# Design review: a minibinder for a bacterial DM2 domain-containing protein

Target, a bacterial DM2 domain-containing protein: MAKATAKETPTKKAEAPAPKKAAKPAPKKAAQKTSGKTPDGKANSGIMAPLNVSADLAKIVGKEPLPRTQIIKKIWDYIKANDLQDKENRRMINADKDLKVVFDGKDQVSMFELAKVVNNHVKK

Starting binder: QRRYRMTEADYERLERVIMRDLERRGVRSEEEFEDEAPRFISIALFLYAGLNPNREYSEEELERLLRRVRRAFLRRLRRRQ

Folding the sequences together gives this model.
């Protein structure tokens, strides 16, 4: 009866394999890229690969290569910060001086056109 | 001039990207959704253009994507209320 009170016998008997005090290098920096396994299929490759931007676009988003999503998000941060959406048709973007160069000289593009003109300013 | 249209898989992928962006930005009302629409549609279209340089999309496909996302957003909004 008392033997059934597993409380007294610590159940630590699992003879877990003893680690062989081998020098376990802490490969901390190897960037254990385990992130490549995100269940959502986060793009650690493919369309998330960094792209180079033109010098003109770099004035808006910076010179460092960025994934597509970051490029367009930074462009929109710029658009919102400078209040460049047309007040009567929020689907149109009115260029300021710097954005006009990215728009190949156009003063206004639609959101339909925005992705196309930006695509002309990114490479690889 | 090969012109590729959006497929159901494209719509599903773009919808998922947009819905995550809306969540991350804390969009919590229909008014905020409408204000954000040009931005999240632009994100989706720029991604779509990157899948194949010959891809094209029409205003009708844009509106279809917008309607799909709006429906998904309103569903999520109701659950959080």

All structures and binding outcomes here were computed predictions, and none was measured in an experiment.

## Design 1

The starting binder, the first template, was mutated at two sites: leucine 47 to phenylalanine and leucine 51 to tyrosine. Predicted verdict: a large loss. Both rings still met target Ile47, but binder Phe46 and Tyr57 lost hydrogen bonds to the target, suggesting that the added bulk disturbed the fit.

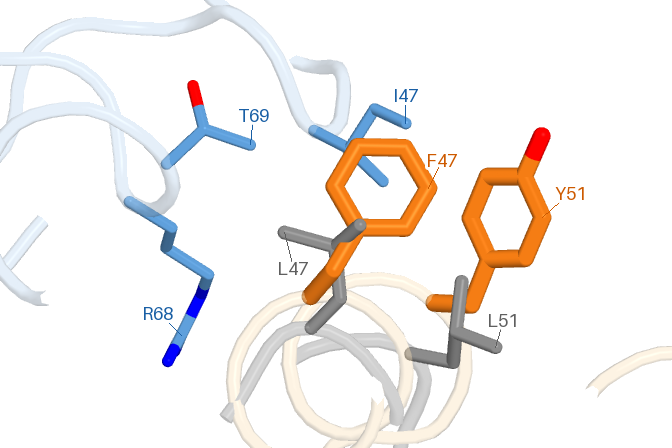
Leucine 47 to phenylalanine and leucine 51 to tyrosine (old side chains gray, new orange), with target Ile47, Arg68 and Thr69 (blue). These views use one predicted model apiece and draw its polar contacts as dashes; the text goes by what most predictions agree on, which may be fewer bonds.

## Design 2

With proline 38 to glutamate, serine 58 to isoleucine and leucine 66 to lysine, the binder was expected to bind far less avidly. Binder Pro38 had rested against target Trp76, Arg91 and Met111. New charges may have suited this largely nonpolar patch poorly, but no reliable complex emerged to show it.

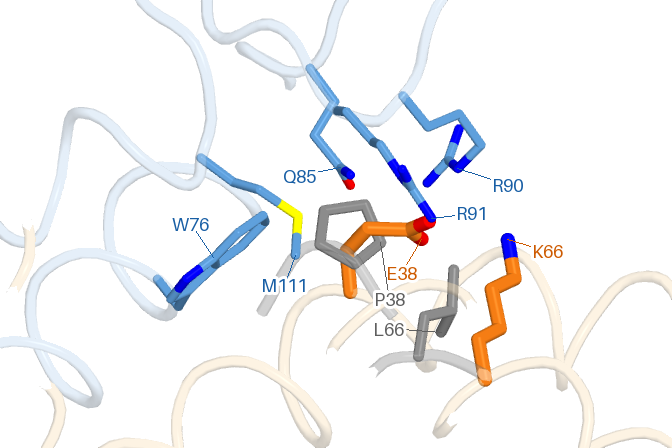
Proline 38 to glutamate and leucine 66 to lysine, near target Trp76, Arg91 and Met111.

## Design 3

Modeling suggested that, upon mutating proline 38 to glutamate and tyrosine 57 to methionine, the binder lost affinity. Glu38 formed a salt bridge with target Arg90 but left Arg91, while Met57 lacked the tyrosine's hydrogen bond to the backbone of target Phe112. The new charge pair apparently could not compensate.

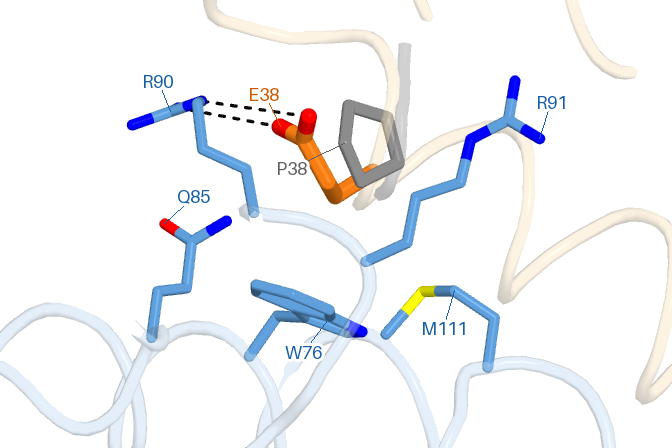
Proline 38 to glutamate, with target Trp76, Arg90, Arg91 and Met111.

## Design 4

When glutamate 56 to valine, leucine 62 to asparagine and leucine 66 to tryptophan were applied, predicted binding strengthened. Leu66 had only grazed target Arg91, whereas Trp66 lay against both Arg91 and Met111, long side chains that suit a broad aromatic face. Binder position 62 switched from target Met111 to Phe112, and Val56 made no lasting contact. All three mutations entered the template.

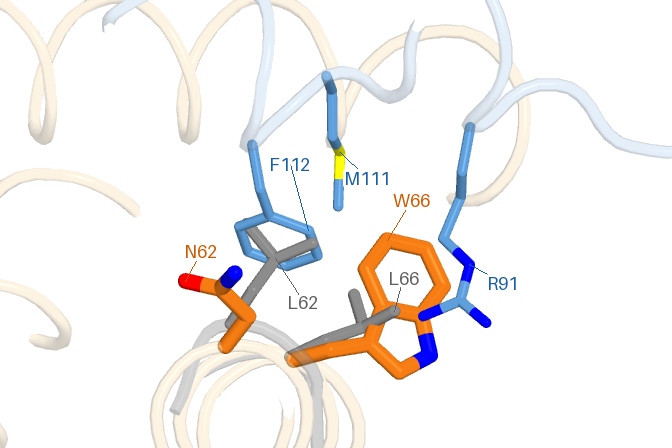
Leucine 66 to tryptophan and leucine 62 to asparagine, with target Arg91, Met111 and Phe112.

## Design 5

Proline 38 to glutamine and isoleucine 41 to leucine were assessed together. Predicted verdict: a large loss. The original pair had covered target Trp76, Arg91, Met111 and Phe112. The mutant could not be placed reliably, leaving the cause unresolved.

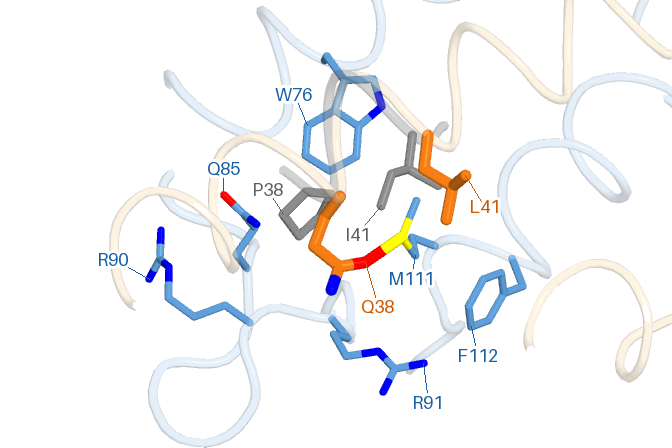
Proline 38 to glutamine and isoleucine 41 to leucine, near target Trp76, Met111 and Phe112.

## Design 6

With asparagine 62 to leucine and tryptophan 66 to leucine, the modeled binder bound far less avidly. Leu62 returned from target Phe112 to Met111, while Leu66 lost Met111 and scarcely reached Arg91. Binder Val56 remained, so the earlier gain probably came from one or both of the reverted positions.

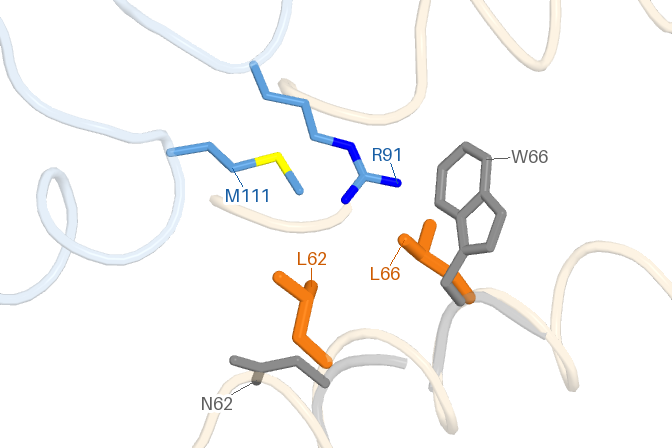
Tryptophan 66 to leucine and asparagine 62 to leucine, with target Arg91 and Met111.

## Design 7

Modeling suggested that, after proline 38 to glutamine and leucine 45 to isoleucine, affinity fell sharply. Gln38 missed target Arg91, and position 45 moved from target Phe112 to Ala115. Binder Ile41 and Trp66 also lost target Met111, implying a broader loosening around that methionine.

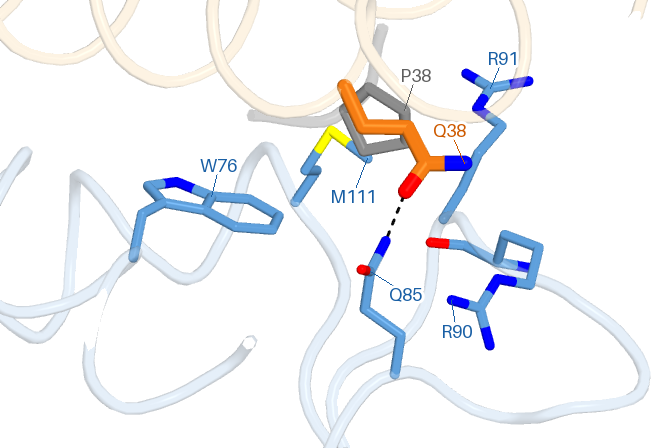
Proline 38 to glutamine, with target Trp76, Arg91 and Met111.

## Design 8

When aspartate 10 to glutamate, leucine 51 to arginine and asparagine 62 to leucine were applied, predicted binding stayed about the same. Position 10 lay outside the interface, Arg51 gave up target Ile47, and Leu62 kept target Phe112. This tolerance of Leu62 pointed to binder Trp66 as the important residue in designs 4 and 6. The template was kept.

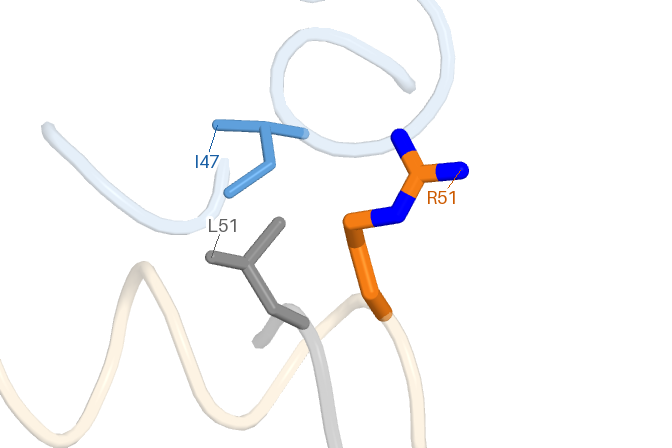
Leucine 51 to arginine, beside target Ile47.

## Design 9

This design combined arginine 39 to serine, isoleucine 43 to glycine and phenylalanine 46 to leucine. Predicted verdict: a loss. Ser39 lost target Lys80, Gly43 only brushed target Ile72, and Leu46 fell short of target Val118 and Asn119. Smaller side chains probably buried less surface, though their effects could not be separated.

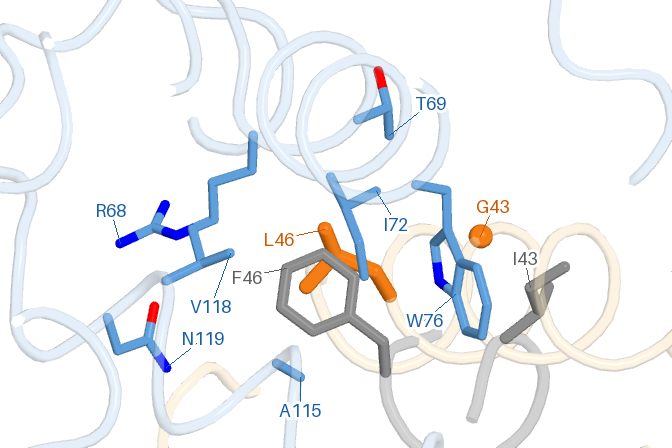
Phenylalanine 46 to leucine and isoleucine 43 to glycine, with target Ile72, Val118 and Asn119.

## Design 10

With proline 38 to glycine and glutamate 63 to glutamine, the binder was expected to bind less avidly. Lacking the proline ring, Gly38 hardly reached target Trp76 and Met111, and neutral Gln63 could not keep the salt bridge to target Arg91. Either loss could have explained the decline.

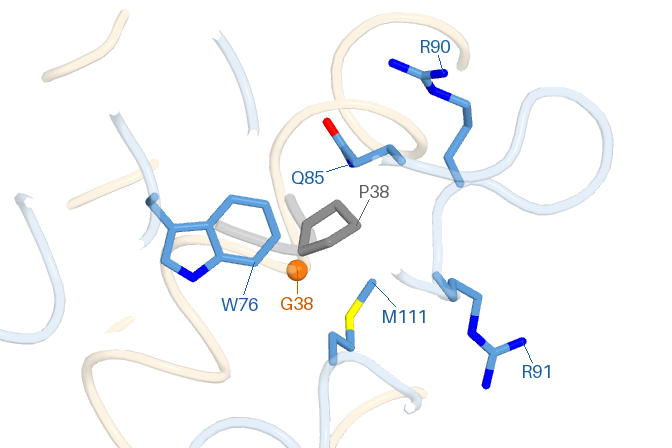
Proline 38 to glycine, with target Trp76, Arg91 and Met111.

## Design 11

Modeling suggested that, upon mutating aspartate 10 to leucine, asparagine 62 to glutamine and tryptophan 66 to isoleucine, the binder lost much affinity. Ile66 touched target Arg91, Met111 and Phe112, and Gln62 kept Phe112. However, the binder shifted, and its Leu47 and Leu51 left target Ile47. Preserving local contacts was apparently not enough.

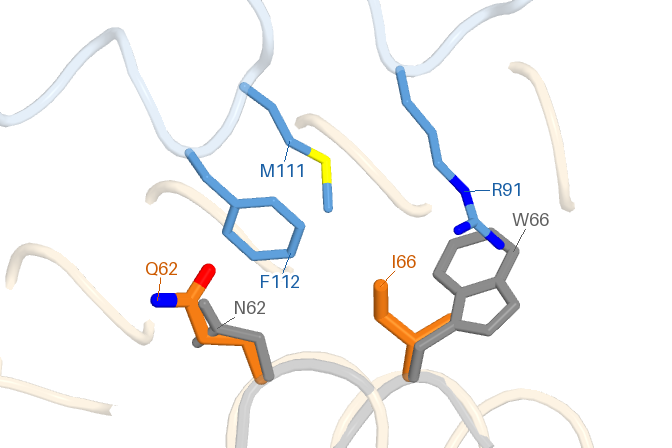
Tryptophan 66 to isoleucine and asparagine 62 to glutamine, with target Arg91, Met111 and Phe112.

## Design 12

When isoleucine 41 to alanine, leucine 45 to arginine and asparagine 62 to glutamine were applied, predicted binding weakened greatly. Gln62 still met target Phe112, but Ala41 lost it and Arg45 only skimmed it. Stripping hydrophobic cover from that ring was a plausible cause, although Gln62 was shared with the previous large loss.

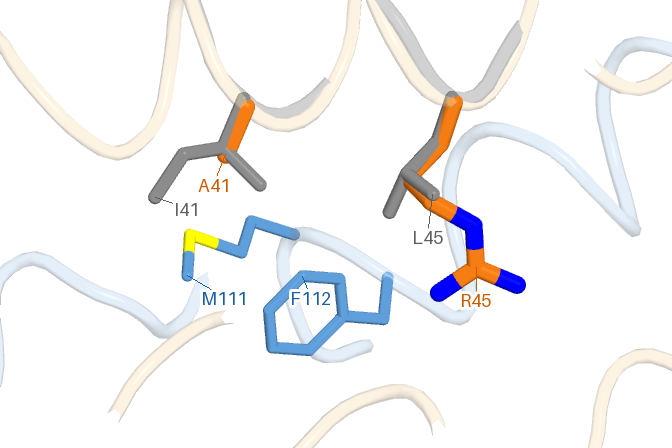
Isoleucine 41 to alanine and leucine 45 to arginine, with target Met111 and Phe112.

## Design 13

Aspartate 35 to glycine was assessed with glycine 50 to tyrosine. Predicted verdict: neutral. Gly35 kept its backbone hydrogen bonds but lost salt bridges to target Lys80 and Arg90. Tyr50 added packing and hydrogen bonds to the target backbone at Ser45 and Gly46. The effects may have canceled, and neither mutation was kept.

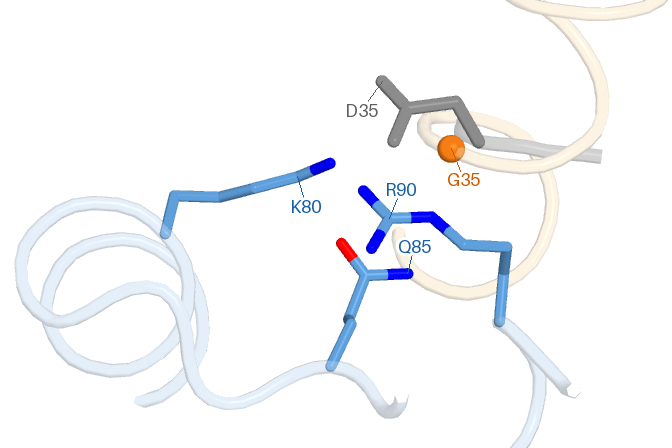
Aspartate 35 to glycine, with target Lys80, Gln85 and Arg90.

## Design 14

With isoleucine 43 to methionine and tryptophan 66 to tyrosine, the binder was predicted to bind more avidly. Tyr66 kept target Arg91 and Met111 and added Phe112, perhaps because the smaller ring fitted better among them. Met43 held target Ile72 but not Lys73. Both mutations were carried into the template.

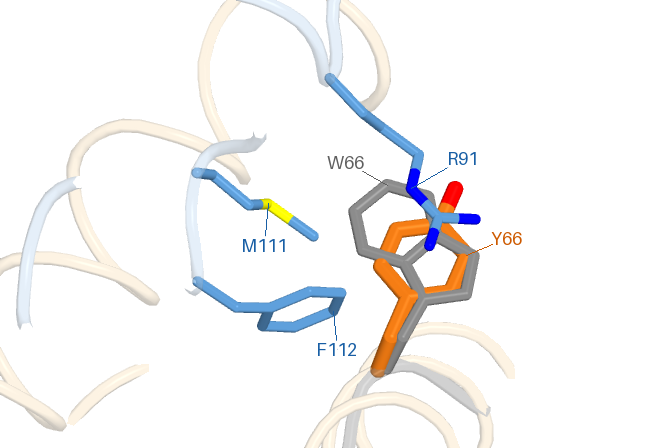
Tryptophan 66 to tyrosine, with target Arg91, Met111 and Phe112.

## Design 15

Modeling suggested that, after glycine 26 to aspartate, phenylalanine 46 to tyrosine and tyrosine 57 to tryptophan, affinity dropped. Tyr46 hydrogen-bonded to target Arg68 and gained Ala115 but lost Ile71 and Val122, so its hydroxyl may have suited this hydrophobic site poorly. Binder Asp26 and Trp57 made no stable target contact, though indirect effects remained possible.

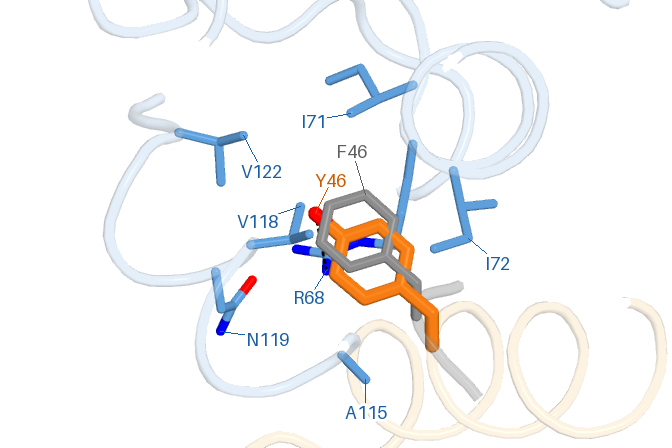
Phenylalanine 46 to tyrosine, with target Arg68, Ile71, Ala115 and Val122.

## Design 16

When arginine 3 to leucine and glutamate 61 to serine were applied, computed binding persisted essentially unchanged. Neither position engaged the target consistently before or after, which probably explained the tolerance. The template stood.

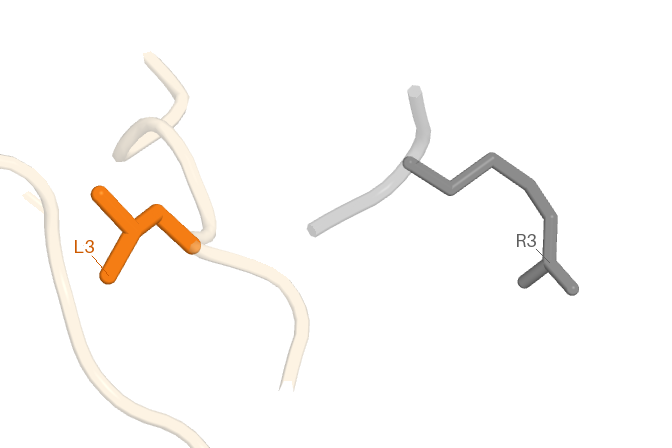
Arginine 3 to leucine, with no target residue near enough to draw.

## Design 17

Serine 58 to threonine was paired with tyrosine 66 to tryptophan. Predicted verdict: a loss. Position 58 stayed off the interface, while Trp66 gave up target Phe112. Because binder Met43 remained, this supported Tyr66 as a source of the gain in design 14.

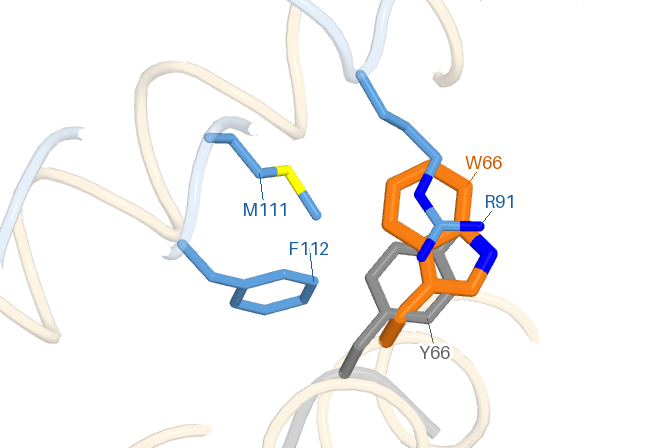
Tyrosine 66 to tryptophan, with target Arg91, Met111 and Phe112.

## What the predictions favored

Design 14 was best overall, with predicted binding far better than that of the starting binder. It carried isoleucine 43 to methionine, glutamate 56 to valine, leucine 62 to asparagine and leucine 66 to tyrosine.

Final binder: QRRYRMTEADYERLERVIMRDLERRGVRSEEEFEDEAPRFISMALFLYAGLNPNRVYSEEENERLYRRVRRAFLRRLRRRQ

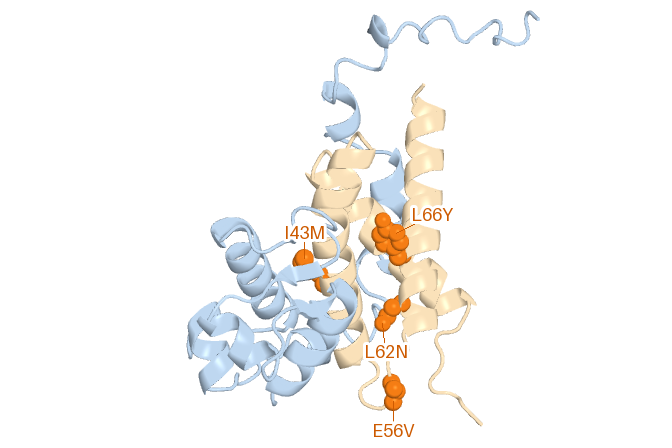
The final complex, with the target pale blue, the binder pale orange and side chains differing from the start as orange spheres.

The predictions favored a nonpolar face on the binder's second helix: compact Pro38 against target Trp76, Arg91 and Met111, aliphatic Ile41 and Leu45 around target Phe112, and Phe46 among target Ile71, Ile72, Val118 and Val122. On the third helix they favored an aromatic residue at 66, preferably tyrosine, with acidic Glu63 paired to target Arg91. Binder position 62 accepted asparagine or leucine.

They disfavored designs that replaced binder Pro38 or Phe46, shrank position 41 or 43, put a charge at 45 or glutamine at 62, made both 47 and 51 aromatic, or removed the ring at 66. Mutations always came in combination, so each of these preferences remained an inference.